A minibinder for a Telluria DUF4431 domain-containing protein

The starting design is a 64-residue minibinder with three helices, set against a largely loop-built surface of its target, a DUF4431 domain-containing protein from the Telluria group. All structures and binding effects described here are computed estimates that have not been tested by experiment.

Target sequence: MRKFMRVLIVGLFCLCTSAKSSELSDVSMVQLISNPQQYDGKPIRLIAFLNLEFEGNALYLHREDFDKSILSNAVWISLDDQQLRASRKLSKGYVLVEGIFNAKDRGHFGMFSGSIERVTRLQSWERKKK

Starting binder sequence: SISTKGKSEEELQELAREFRRDSREALIKMLVRAGLSEEEAAARVDAEFAKVDFPGYLLRVYPD

Here is the predicted structure of the unmutated complex.
Amino acid sequence: MRKFMRVLIVGLFCLCTSAKSSELSDVSMVQLISNPQQYDGKPIRLIAFLNLEFEGNALYLHREDFDKSILSNAVWISLDDQQLRASRKLSKGYVLVEGIFNAKDRGHFGMFSGSIERVTRLQSWERKKK
Amino acid sequence: SISTKGKSEEELQELAREFRRDSREALIKMLVRAGLSEEEAAARVDAEFAKVDFPGYLLRVYPD
Repeated sequence: MRKFMRVLIVGLFCLCTSAKSSELSDVSMVQLISNPQQYDGKPIRLIAFLNLEFEGNALYLHREDFDKSILSNAVWISLDDQQLRASRKLSKGYVLVEGIFNAKDRGHFGMFSGSIERVTRLQSWERKKK
Repeated sequence: SISTKGKSEEELQELAREFRRDSREALIKMLVRAGLSEEEAAARVDAEFAKVDFPGYLLRVYPD
């Protein structure tokens, strides 16, 4: 009698929590840079300028922030070898990114304003030219 | 366009030396532009590069 009620309650609770707890938030680079603690550990989606470079994988607020090395207007992006191989053609262009923001990881040189890890989506956000 | 496909051991080592040199130059410039002295930038870059197997990295990331 009590066994069946406990099993049903646990099962129902798991289904409810699994379905709704992980939805992505649309954010901007301005929000992340301005208030990184608010987004720490949260799944996010954003658009930014990507540079993929050995020891320099980062997302910048604007192309000019990359051009001028304004690293405080950028966040590190953690990619494994397979993701790097699949994504290197996207470097020096705008991308849509989905992943987990980590406000405590400032990249290999400690100069960035956080990082995005466990990347689940990385794709071009460039318009067709002409 | 970097590729390790079909390279001999000697060709891979030469590619790795070129890649290391070019990467070092680019990263030092980035850190200097970001406000570090050239000496501090070089020290940070050289410390990270000491940890890297450059031929192995190129084989893993640029296999095609």

The binder's Leu27, Met30, Leu31, Val45 and Glu48 gather around target Phe109, whose backbone takes a hydrogen bond from binder Arg44. Binder Phe19, Phe49, Val52, Phe54 and Tyr57 surround target Phe54 (both chains have a phenylalanine at this number). The end of helix 1 and the following loop meet target Lys68, Ser69, Leu71 and Met111, while the binder's C-terminal residues lie along target Asp81, Arg85 and Arg88.

All mutations are in the binder. Each mutant is built on and compared with the reference, the best design up to that point, which is initially the starting design.

Met30Arg, in helix 1, is predicted to be very harmful. The methionine lies against target Leu71 and Phe109, and with arginine the model cannot place the binder with confidence. A charged group probably fits poorly between these hydrophobic side chains.

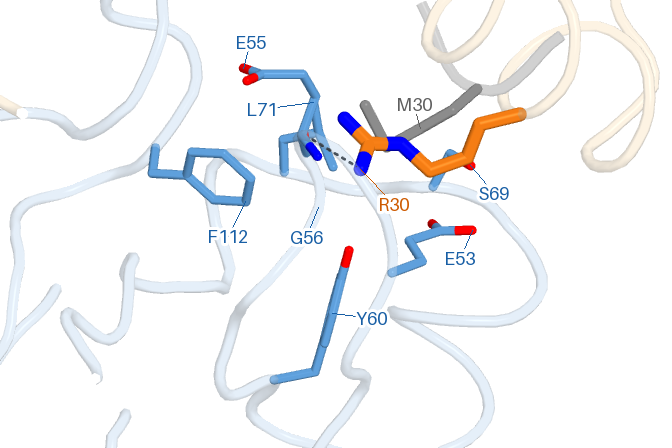
Met30Arg near target Glu53, Glu55, Tyr60, Ser69, Leu71 and Phe112, with the old side chain in gray, the new one in orange and target residues in blue. Only one of the repeated predictions is pictured each time, with dashes for its possible hydrogen bonds; only those that persist from model to model count as bonds in the text.

Phe19Met, also in helix 1, leaves predicted binding about unchanged. The phenylalanine touches target Phe54, whereas methionine makes no consistent contact. This ring appears dispensable, perhaps because other binder residues also cover target Phe54. The mutation is not kept.

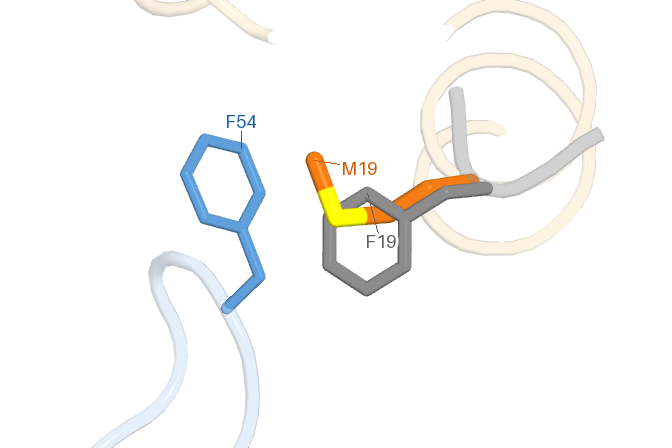
Phe19Met beside target Phe54.

The mutant with Leu27Phe and Arg33Gln ranks lower. Phe27 keeps the leucine's contacts with target Glu55 and Phe109 and also reaches target Phe54. Gln33 stays against target Ser69 and trades packing on Lys68 for a hydrogen bond to its backbone. Elsewhere, binder Ser23 meets target Phe54 and binder Tyr62 leaves target Arg88. The larger ring may shift how the binder sits, but the two mutations cannot be judged separately.

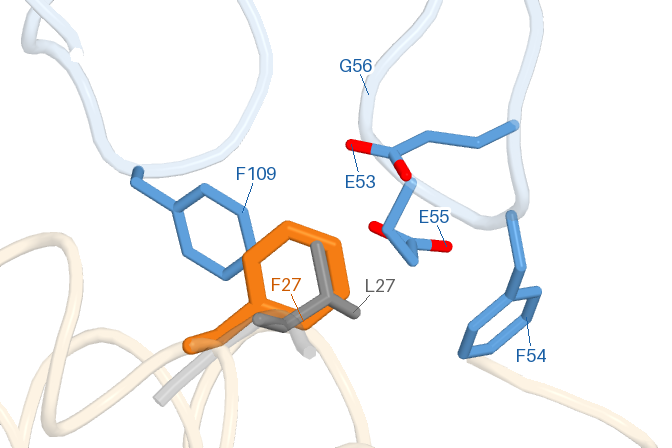
Leu27Phe among target Glu53, Phe54, Glu55, Gly56 and Phe109.

Ala26Lys with Arg33Lys improves predicted binding. Ala26 only grazes target Glu53, whereas lysine is long enough to lie against it and form a salt bridge. Lys33 retains the contacts with target Lys68 and Ser69 and adds a hydrogen bond to the Asp67 backbone. Binder Ser23 gains contact with target Phe54, and binder Met30 loses target Leu71. Either new polar interaction could contribute, and both helix 1 mutations carry forward in the new reference.

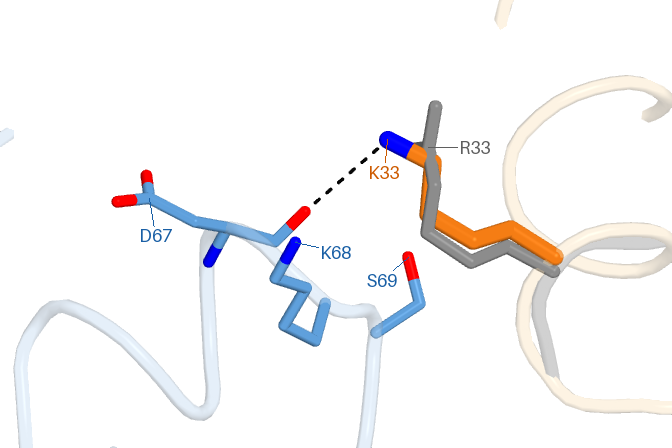
Arg33Lys beside target Asp67, Lys68 and Ser69.

With Leu27Asn and Met30Ser, the binder is less likely to bind, by the model. Asn27 still touches target Phe109 but loses Glu55, and Ser30 leaves Phe109 and merely brushes Ser69. The salt bridge from binder Lys26 and the contact from Ser23 also disappear. Smaller, polar side chains probably give the target's aromatic ring poorer cover.

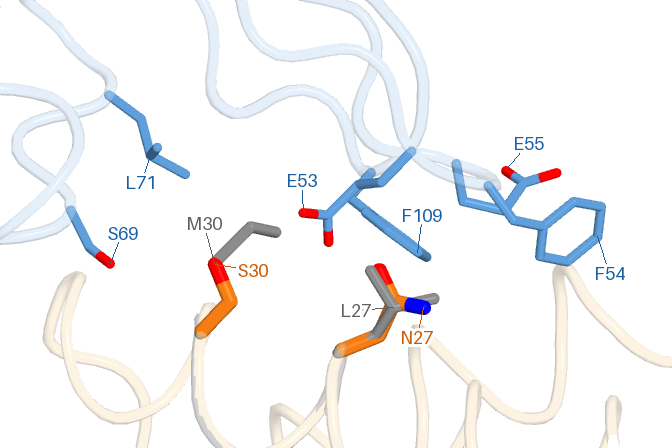
Leu27Asn and Met30Ser near target Glu53, Phe54, Glu55, Ser69, Leu71 and Phe109.

Combining Lys33Tyr with Val45Leu is predicted to be harmful. Tyrosine keeps only the target Ser69 contact, giving up Lys68 and the bond to Asp67. In helix 2, Leu45 touches target Phe109 as valine does, but binder Leu27 loses that ring and Ser23 loses target Phe54. The cost could lie in the weaker hold at position 33 or in crowding around Phe109.

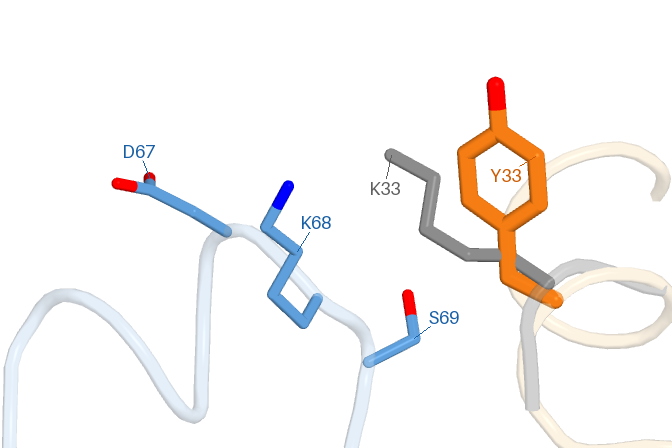
Lys33Tyr beside target Asp67, Lys68 and Ser69.

Predicted binding is reduced for Ala34Val with Phe49Met. Valine adds target Met111 to the alanine's Leu71 contact, while Met49 in helix 2 scarcely reaches target Phe54, against which the phenylalanine rests. Binder Leu27, Met30 and Leu31 gain hydrophobic contacts, but Lys33 lets go of target Asp67 and Lys68. The added packing may not make up for a displaced helix end or the missing ring.

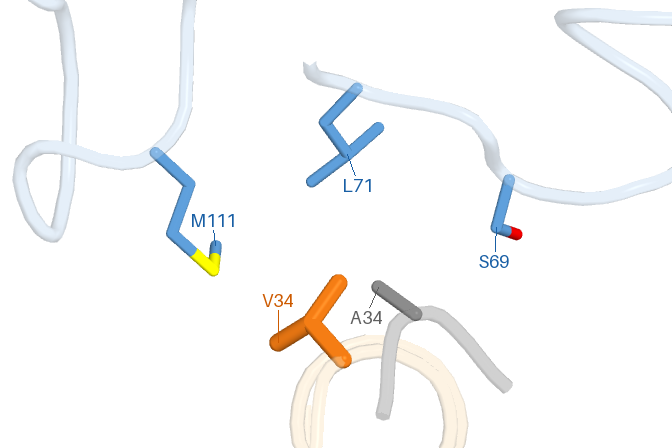
Ala34Val near target Ser69, Leu71 and Met111.

Lys33Gln on its own is predicted to be harmless. Glutamine preserves the bond to the target's Asp67 backbone and the packing on Lys68 and Ser69, and adds a hydrogen bond to Ser69. A positive charge therefore seems unnecessary here, which hints that Leu27Phe was the costly partner in the earlier glutamine mutant, although the reference has since changed. With no clear gain, Lys33 stays.

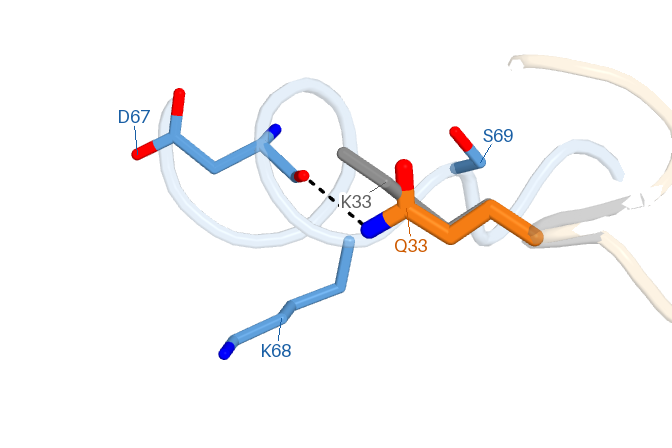
Lys33Gln beside target Asp67, Lys68 and Ser69.

The helix 3 pair Phe54Tyr and Arg60Glu ranks lower. Tyr54 touches target Phe54 as before. Glu60 remains against target Asp81 but loses the arginine's salt bridge to it, along with the backbone hydrogen bond to target Arg85. New packing by binder Arg44 and Val61 does not compensate. Repulsion between Glu60 and Asp81 is a plausible cause, though the tyrosine's hydroxyl may also matter.

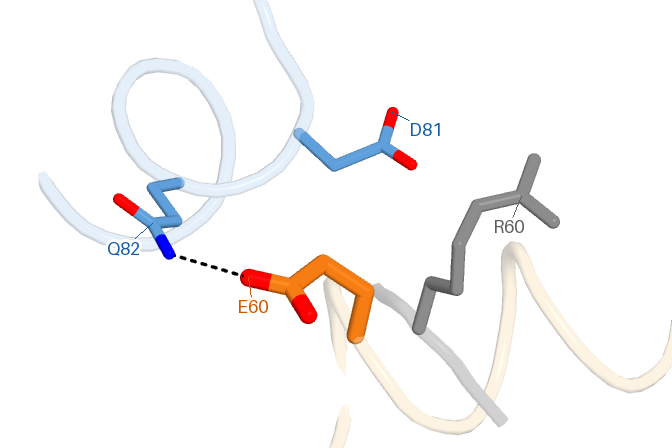
Arg60Glu near target Asp81 and Gln82.

Ala34Tyr reduces predicted binding. Like valine at this position, tyrosine touches both target Leu71 and Met111, and again binder Lys33 loses target Asp67 and Lys68. Binder Met30 also comes off target Phe109, while Val61 meets target Asp81. The recurring pattern suggests that bulk at position 34 pushes the end of helix 1 out of place.

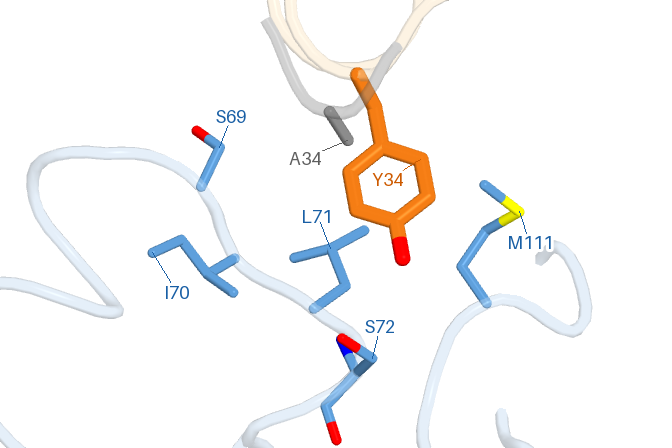
Ala34Tyr among target Ser69, Ile70, Leu71, Ser72 and Met111.

Ser23Met together with Leu31Ile, both in helix 1, makes binding less likely in the model. Met23 touches target Phe54 as the serine does, and Ile31 keeps target Phe109 and adds Met111. Nothing is visibly lost, so the contacts do not explain the drop.

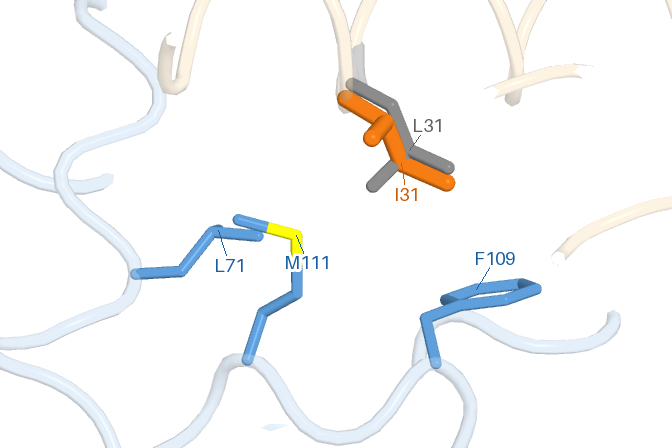
Leu31Ile near target Leu71, Phe109 and Met111.

The mutant carrying Lys33Pro and Glu48Val ranks about level with the reference. Proline retains only target Ser69, and the Lys26 salt bridge and the binder's Ser23 and Leu36 contacts vanish, although Met30 regains target Leu71. In helix 2, Glu48 holds a negative charge close to target Glu55, whereas valine packs on both Glu55 and Phe109 without that repulsion. Relief here may offset the losses along helix 1. Neither mutation is kept.

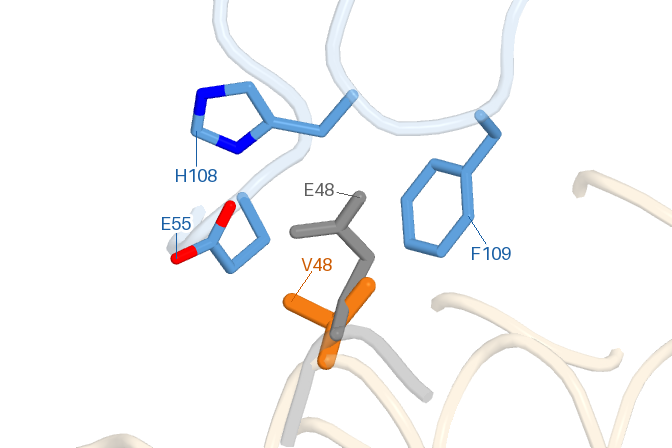
Glu48Val near target Glu55, His108 and Phe109.

Glu48Gln with Arg60Ala is predicted to be helpful. Glutamine has much the same shape as glutamate, but its neutral amide can donate hydrogen bonds. It bonds to and lies against target Glu55 and His108 while staying on Phe109. Ala60 gives up the salt bridge to target Asp81 but still touches that residue and keeps the backbone bond to Arg85. Replacing repulsion with hydrogen bonds is the likelier source of the gain, though neither mutation is tested alone. This mutant becomes the reference.

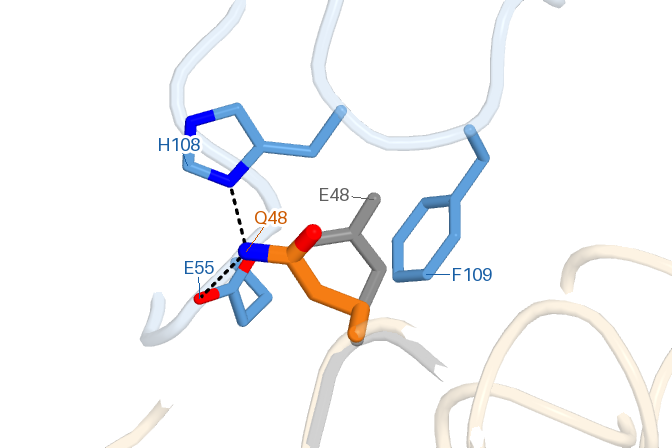
Glu48Gln near target Glu55, His108 and Phe109.

Phe49Tyr ranks lower. The ring still rests on target Phe54, but binder Ser23 loses that residue and binder Met30 loses target Phe109. The only chemical difference is a hydroxyl, which may be hard to accommodate here without moving the neighboring helix.

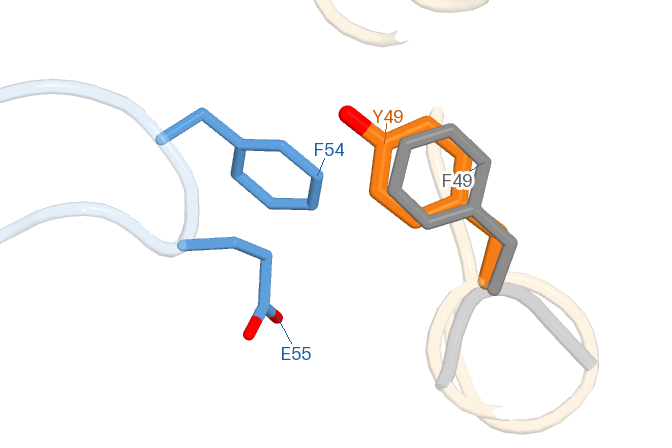
Phe49Tyr beside target Phe54 and Glu55.

For Lys33Ile with Leu36Lys, predicted binding is reduced. Ile33 drops the lysine's contacts with target Asp67, Lys68 and Ser69, and Lys36, in the loop after helix 1, drops the leucine's contact with target Met111. Neither finds a stable partner, and binder Met30 shifts from target Phe109 to Leu71. Isoleucine cannot hydrogen-bond through its side chain and lysine is a poor match for methionine, so both may loosen this edge.

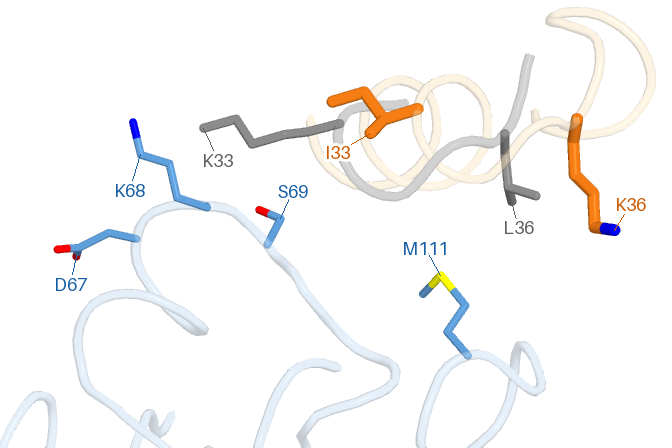
Lys33Ile and Leu36Lys near target Asp67, Lys68, Ser69 and Met111.

Arg44Gly with Val61Ile is predicted to be harmless. Glycine removes the hydrogen bond from helix 2 to the target's Phe109 backbone and hardly touches that residue. In helix 3, Ile61 keeps the valine's backbone bond to target Arg88 and adds packing on Asp81 and Leu84. Binder Met30 and Ala60 lose their contacts with Phe109 and Asp81, respectively. Gains and losses may cancel, or both may be small, and the reference stays as it is.

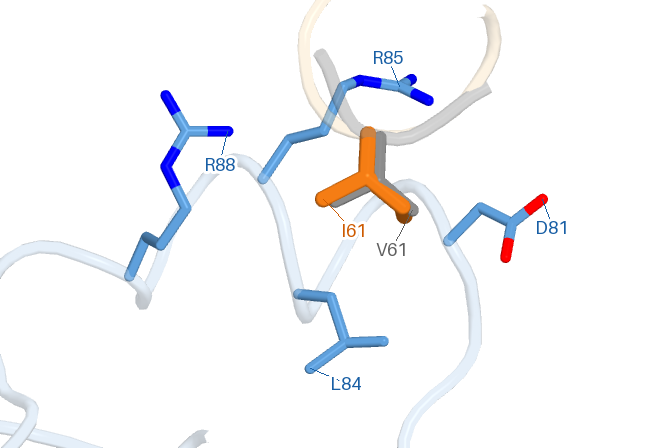
Val61Ile among target Asp81, Leu84, Arg85 and Arg88.

Phe54Pro, at the start of the binder's helix 3, improves predicted binding. The phenylalanine packs against target Phe54, which proline only skims, and binder Ser23 loses that residue too. However, binder Phe49 and Val52 now reach target Glu55, and Met30 regains target Leu71. Proline often suits the first turn of a helix, so it may steady the backbone while its smaller size lets neighboring residues settle closer. The mutation is kept.

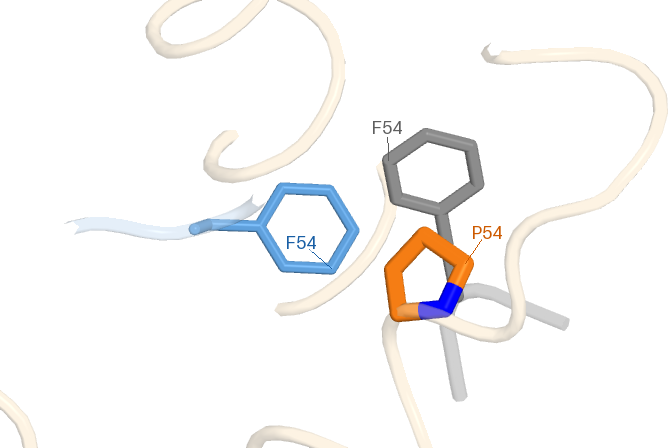
Phe54Pro beside target Phe54.

The best design overall carries Ala26Lys, Arg33Lys, Glu48Gln, Phe54Pro and Arg60Ala. It ranks far higher than the starting design, and its interface is modeled with confidence.

Final binder sequence: SISTKGKSEEELQELAREFRRDSREKLIKMLVKAGLSEEEAAARVDAQFAKVDPPGYLLAVYPD

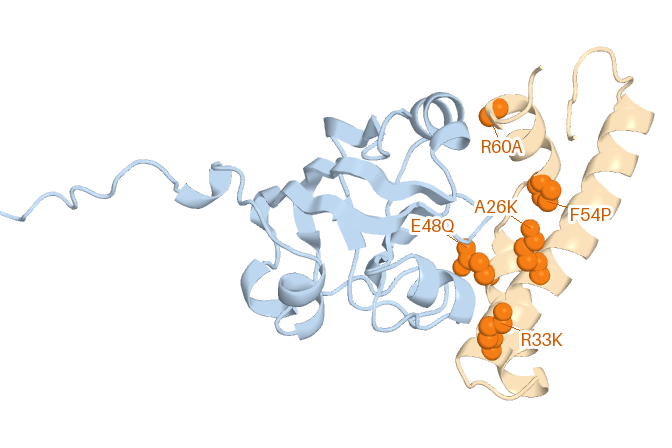
The final complex, with the target in pale blue, the binder in pale orange and side chains that differ from the start as orange spheres.

The predictions favor a closely fitted hydrophobic center. Binder Leu27, Met30, Leu31 and Val45 cover target Phe109, a small Ala34 faces target Leu71, and Leu36 meets target Met111. Target Phe54 is best served by phenylalanine at binder position 49, supported by Val52 and Tyr57, with proline at 54. The ring at binder position 19 appears optional.

Around this center, the predictions favor side chains that complement the target's acids and exposed backbone, though this evidence comes mostly from paired mutations. They include lysine at 26 for target Glu53, glutamine at 48 for target Glu55 and His108, and lysine or glutamine at 33 for target Asp67 to Ser69. The binder's C-terminal end bonds to target Arg85 and Arg88 through its backbone, and alanine suffices at 60 without a salt bridge to target Asp81.

The changes to avoid, by the model, are arginine at 30 above all, bulk at 34 and a hydroxyl at 49. Less certainly, small polar residues at 27 and 30, and acids facing target Glu55 or Asp81, are also disfavored. Larger side chains that reach more of this target often rank lower, so a mutation is best judged by how the whole interface settles around it.